The surface our binder covers runs from a helix, across the edge of a sheet, to a loop carrying a phenylalanine and two prolines, with several basic side chains along the way. It belongs to the protein component of ribonuclease P from Stackebrandtia.

Here is the target: MLPAAARVRRSSEFAAVLKRGHRARRGSVVVHAGRRFPPGEAGARVGFIVSKAVGSAVTRNLVKRRLRGVAASHRENWPTDTDIVIRALPEAATTNFHRLEADVTGALTTILRRYS

And here is our starting minibinder, 94 residues long: SKKKFLKKLRVNAKTAYDYLMKNVSKKDPNYKEIKKQAKALIKAAKNFEKDGDIYLARSEVYDAGAKIYAKLDDAKKKVFKELMREFLYSNPDD

Computed backbone of the complex, before any changes:
Amino acid sequence: MLPAAARVRRSSEFAAVLKRGHRARRGSVVVHAGRRFPPGEAGARVGFIVSKAVGSAVTRNLVKRRLRGVAASHRENWPTDTDIVIRALPEAATTNFHRLEADVTGALTTILRRYS
Amino acid sequence: SKKKFLKKLRVNAKTAYDYLMKNVSKKDPNYKEIKKQAKALIKAAKNFEKDGDIYLARSEVYDAGAKIYAKLDDAKKKVFKELMREFLYSNPDD
């Protein structure tokens, strides 16, 4: 489980990443990432958007739990000072954990090339 | 649109430059470096006008802003942080 400090929680913070961040799609996800100003403030933070188009409340909760698992496994390797929002597409409802993991990490790798 | 983003870059760069030149003493040992980086904020708008690369412009603004921020006292850091967040977070795009 991700600690509270590792989550994007405020709607204004979500909006900043969605509005200003870089975006990439892979398979069943769209990933947004943006750097926080100033640098050196905190590690990566992760937020999740699972819309009603993904499915029932049970299905959406399962997808969200899987995405949290991906983030928990990988967040330490993600850049500090970065907010990351992972949006599940409807295909995530039928996407197994390992494919979801590859989709998230692949999309984020594409975005992070823009920082360099 | 490109025109709207350029207008915002220019306004935000001028606002940040004017704040720094008014509030950082010329006797501050970091004055010269802060002025250099404040000019780099303005230069980012000029570079964007030439090449239209929004991501490069944001990177140039971020890098110059980070160098300035590291040199400011706590009171000026609070003000400058908000100026930079307006510069970096507002707006987009298209």

The binder's third and fourth helices face target residues K19 to H22 and R35 to P39. All structures and outcomes here come from computation, not experiment. Each mutant is built on, and compared with, the best design so far, which I call the working design.

We begin with Y55S/Y69L. Binder Y55 rests on target H22, and Y69 on target F37 and P38. Introduced into this binder, the pair is predicted to impair binding severely. No reliable bound arrangement emerges. Lost aromatic packing is a plausible cause, but we cannot separate the two mutations.

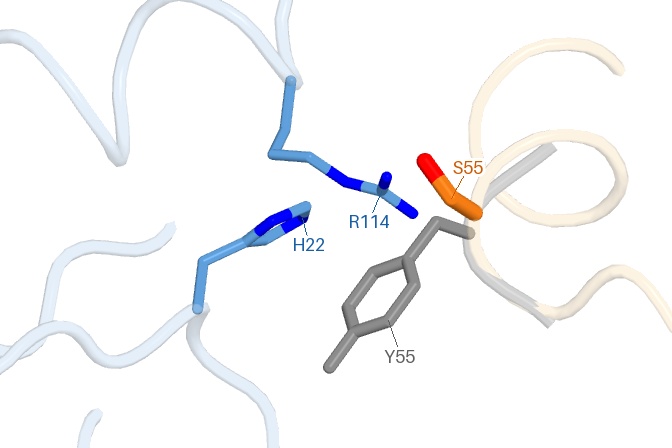
Y55S overlaid on the working design's pose near target H22 and R114, with the old side chain gray, the new one orange and target residues blue. Dashes in these pictures mark polar contacts in a single prediction; the text counts only contacts that most of the models share.

Next is S59D, at a serine that just grazes target R35. In this binder, it greatly boosts predicted binding. The aspartate forms a salt bridge with R35 and a hydrogen bond to target H22, so a negative charge seems to suit this basic patch. S59D enters the working design.

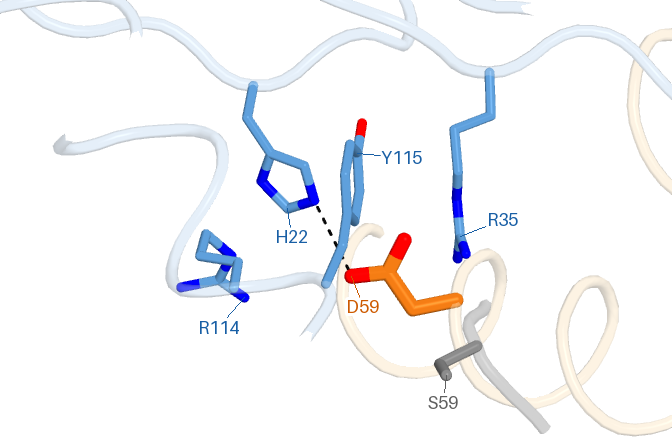
S59D with target H22, R35, R114 and Y115.

In R85H/L88D, the arginine being replaced hydrogen-bonds to the backbone of target F37, and the leucine lies against that same residue. The pair is expected to leave the binder about equally potent at binding. The pose changes, however: D88 pairs with target R68 and meets N61 and K64, while H85 makes only faint contact. New contacts may offset those lost. We keep neither mutation.

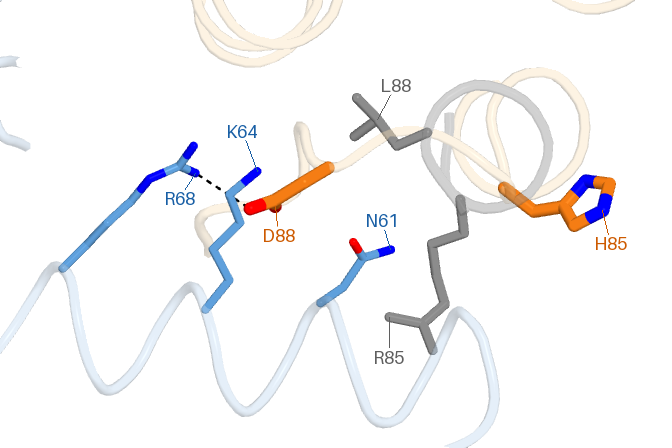
R85H/L88D with target N61, K64 and R68, the old binder overlaid on the mutant's pose.

Now consider Y55S/N91D. Binder Y55 currently covers target R20 to H22 and hydrogen-bonds to the backbone of K19, which binder N91 only brushes. This mutant's modelled grip on the target tightens. D91 makes a salt bridge with K19, while S55 contributes little contact. The charge pair is the likelier explanation, though it is not isolated, and we carry both forward. Tolerance of S55 casts suspicion on Y69L in our first mutant, although the background differs.

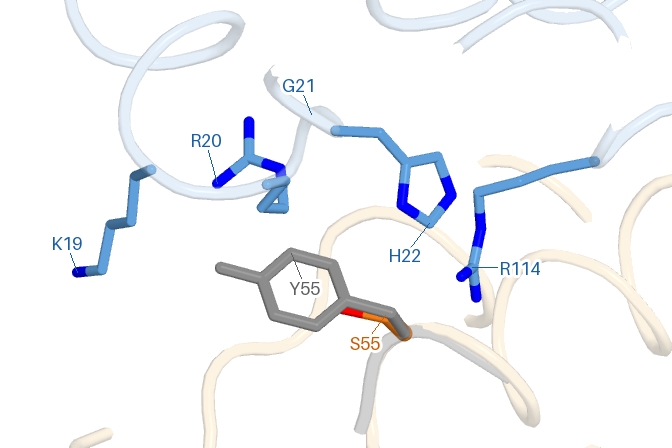
Y55S with target K19, R20, G21, H22 and R114.

R85L replaces the arginine that bonds to the target F37 backbone. When introduced, it is predicted to impair binding greatly. Leucine hardly reaches F37, and binder D59 loses its bond to target H22. The position probably needs a hydrogen-bond donor, which leucine's side chain lacks. R85 stays.

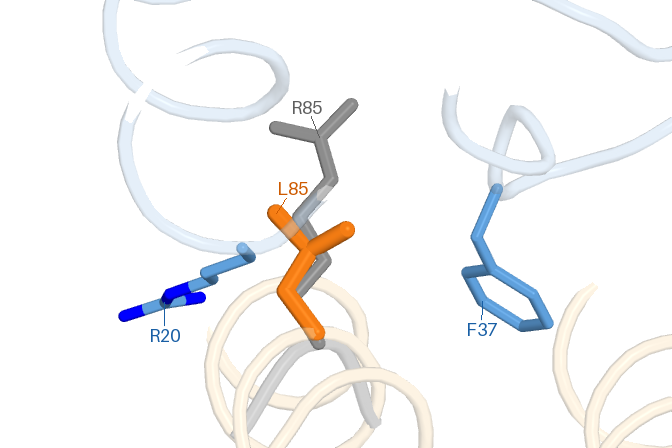
R85L with target R20 and F37, the old binder overlaid on the mutant's pose.

D59S/R85Q changes that same arginine along with the aspartate, which now engages target H22, R35, R114 and Y115. In this binder, the pair sharply reduces computed binding. S59 merely skims R35, and Q85 skims F37. Serine has no charge and glutamine may be too short, so either could be responsible. We discard both.

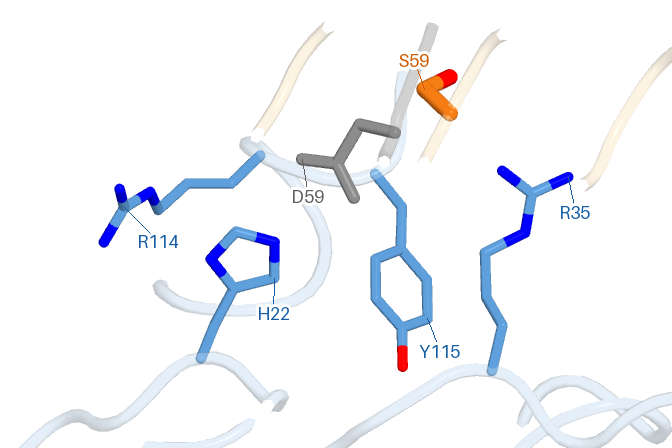
D59S with target H22, R35, R114 and Y115.

K81F swaps a lysine lying against target P38. The prediction is that it renders the binder far less potent at binding. No dependable pose is found, so contacts cannot tell us why; perhaps a rigid ring fits poorly where a flexible chain sat. K81 stays.

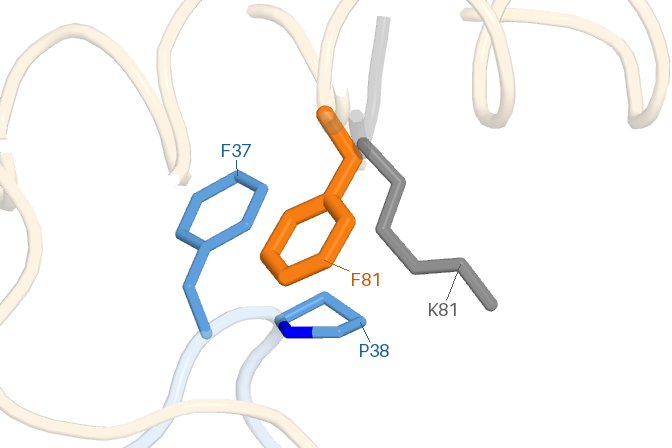
K81F overlaid on the working design's pose near target F37 and P38.

D59E/Y69W lengthens the acid that pairs with target R35 and R114, and enlarges the ring on target F37 and P38. The predicted grip loosens. W69 also reaches P39, but E59 keeps only the R35 salt bridge, and binder R85 loses its bond to F37. Those polar losses may outweigh the added packing, and we leave the pair behind.

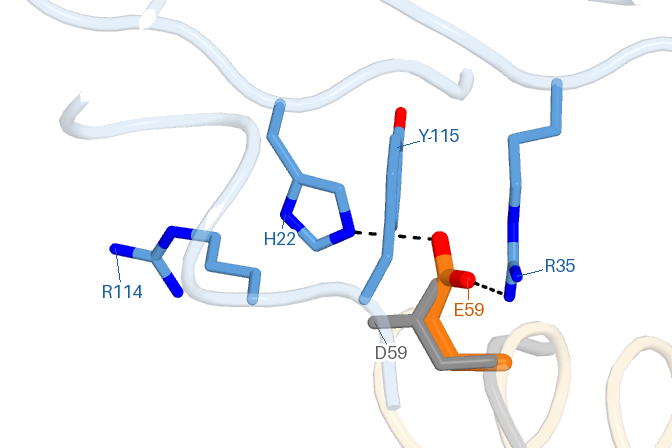
D59E with target H22, R35, R114 and Y115.

G65I/D91Y alters a glycine in glancing contact with target F37 and the aspartate paired with target K19. Introduced together, they are expected to impair binding severely. The binder cannot be placed with confidence. Crowding near F37, the missing charge, or both could explain it. Neither is kept.

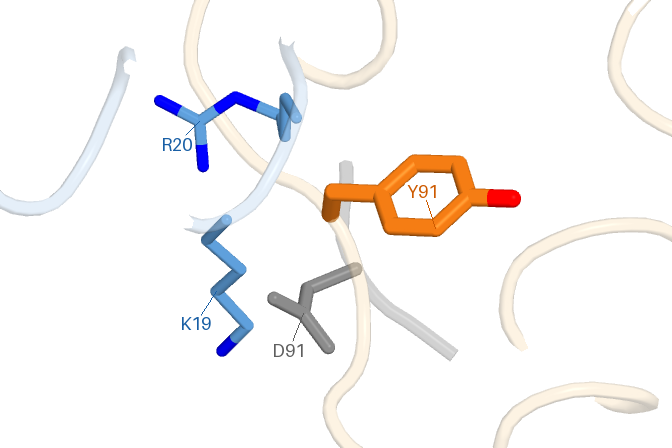
D91Y overlaid on the working design's pose near target K19 and R20.

Now take D59E alone, at the aspartate contacting target H22, R35, R114 and Y115. In this binder, it greatly reduces modelled binding. Glutamate keeps the H22 hydrogen bond but neither salt bridge, suggesting that one extra methylene misplaces the charge. Y69W may therefore have softened the damage earlier. D59 stays.

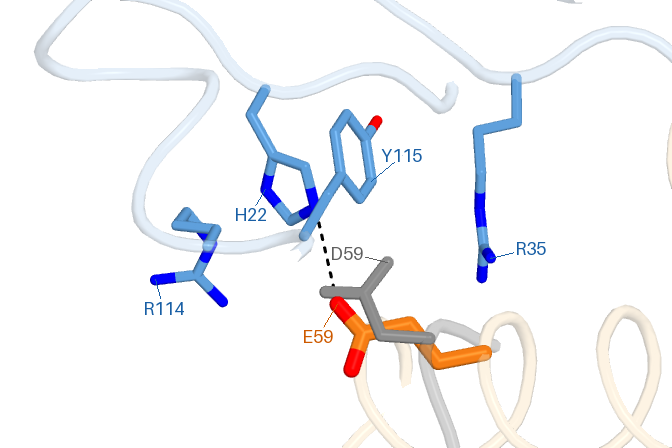
D59E beside target H22, R35, R114 and Y115.

Y62D/Y89E replaces two tyrosines. Y62 lies across target R35 to F37 and bonds to the R36 backbone, while Y89 bonds to the F37 backbone. The pair is predicted to make the binder far less potent at binding. No convincing complex appears. Even on a basic target, acids apparently cannot stand in for both rings, and we retain the tyrosines.

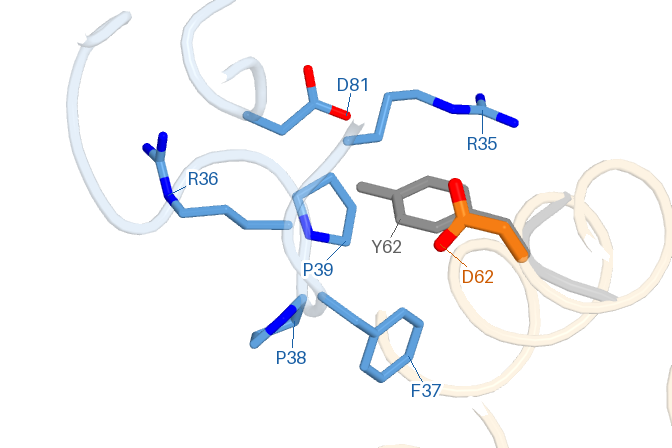
Y62D overlaid on the working design's pose near target R35 to P39 and D81.

S55K/Y62R changes Y62 again, together with a serine lightly touching target H22 and R114. The computed grip loosens drastically. Again the pose is uncertain. The added positive charges may be repelled, though loss of the Y62 ring is common to both mutants. We keep neither mutation.

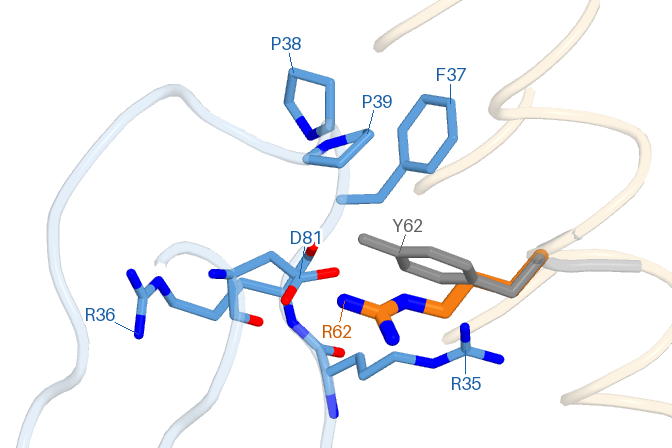
Y62R overlaid on the working design's pose near target R35 to P39 and D81.

In L56A/R58S, the original leucine grazes target R114 and the arginine lies against target R20. When introduced, the pair improves predicted binding. A56 makes no lasting contact, but S58 hydrogen-bonds to R20, binder I54 settles against it, and binder S55 bonds to the backbone of R20 and G21. Removing bulk and a like charge may let the helix sit closer, though neither mutation is tested alone. Both join the working design.

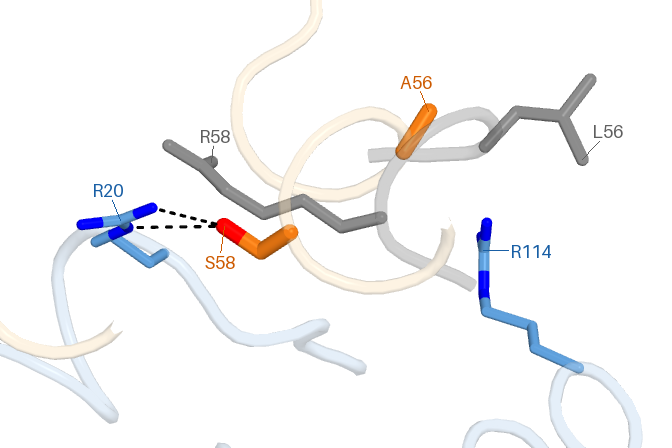
L56A/R58S with target R20 and R114.

F87I changes a residue whose backbone hydrogen-bonds to target R20. In this binder, it does not appreciably alter computed binding. The bond persists, presumably because it needs no particular side chain, and new contacts from binder Y89 to target S12 and E13 bring no clear gain. F87 stays.

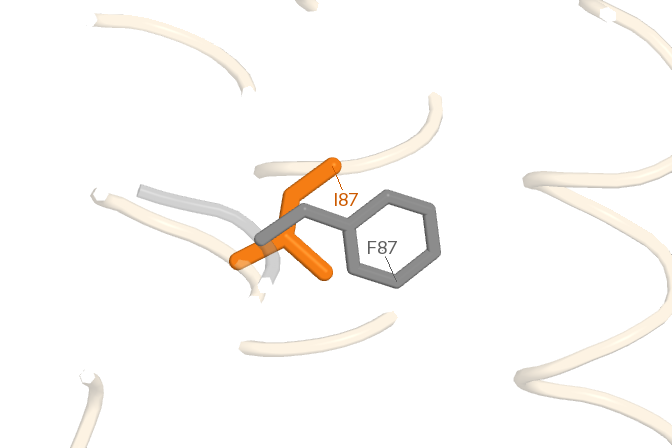
F87I, with no target residue near enough to draw.

Y31F/F87I repeats that mutation and adds one in the second helix, at a tyrosine without stable target contact. The mutant is expected to be about equally potent at binding. F31 likewise stays off the target and I87 keeps the backbone bond, which probably explains the result. The working design stands.

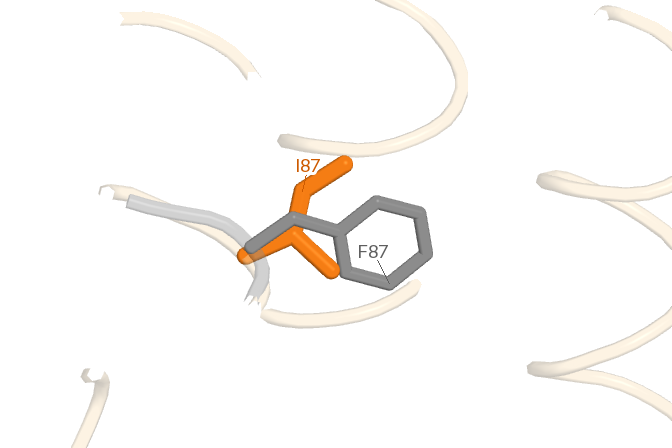
F87I in close-up, with no target residue in drawing range.

N12T sits in the first helix, where the asparagine has no consistent target partner. The modelled grip neither tightens nor loosens to any clear degree. Threonine finds no partner either, and small packing shifts around target R20 and F37 seem to matter little. We do not keep it.

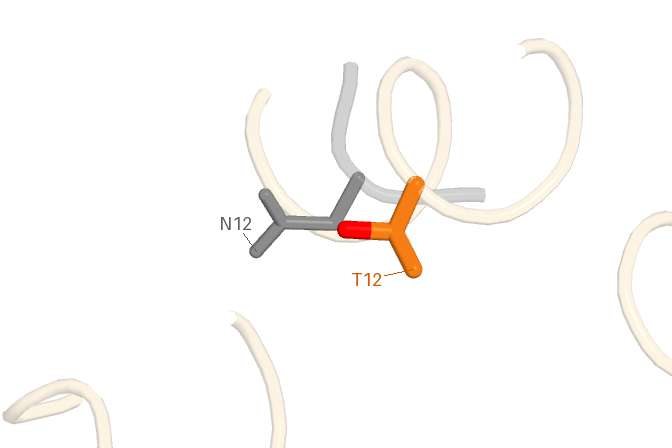
N12T, with no target residue near enough to draw.

F80L/L88M changes two side chains that both press on target F37. Introduced into this binder, the pair is predicted to impair binding. L80 scarcely reaches F37, and M88 retains only the backbone bond to target R20. Binder R85 and S90 also lose hydrogen bonds. A looser enclosure of F37 is the likely cause, and we drop both mutations.

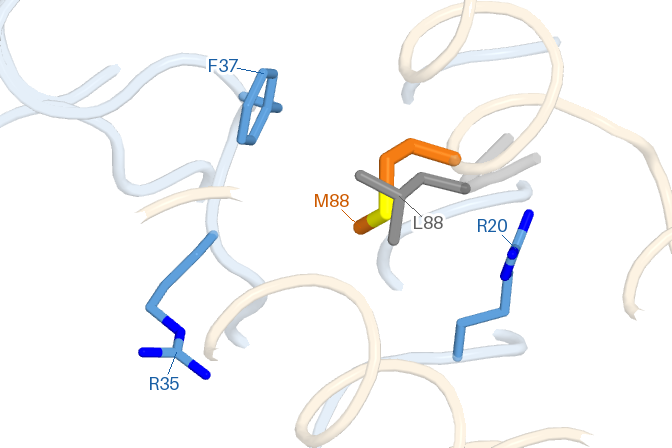
L88M with target R20, R35 and F37.

The best design overall thus carries Y55S/L56A/R58S/S59D/N91D. It is predicted to bind far better than the start, with a confidently modelled interface.

Its sequence is: SKKKFLKKLRVNAKTAYDYLMKNVSKKDPNYKEIKKQAKALIKAAKNFEKDGDISAASDEVYDAGAKIYAKLDDAKKKVFKELMREFLYSDPDD

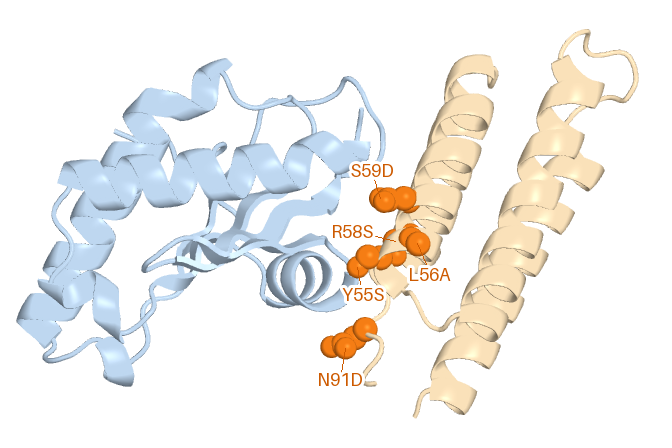
The final complex, with the target pale blue, the binder pale orange and side chains that differ from the start as orange spheres.

So what does this target want? The predictions favor a snug wall around target F37 and P38, built from binder Y62, Y69, F80, M84, L88 and the flexible K81, with R85 and Y89 donating hydrogen bonds to the F37 backbone. Beside that wall, they favor well-placed acids: aspartate at binder position 59 for target H22 and R35, and probably at 91 for target K19. Small residues at 55, 56 and 58 do well together, with the serines bonding to target R20 and G21.

The predictions argue against glutamate at 59, leucine at 85 and phenylalanine at 81. With less certainty, since those mutations came in pairs, they also argue against a charge in place of Y62, bulk at 65, and thinning the binder's packing around target F37.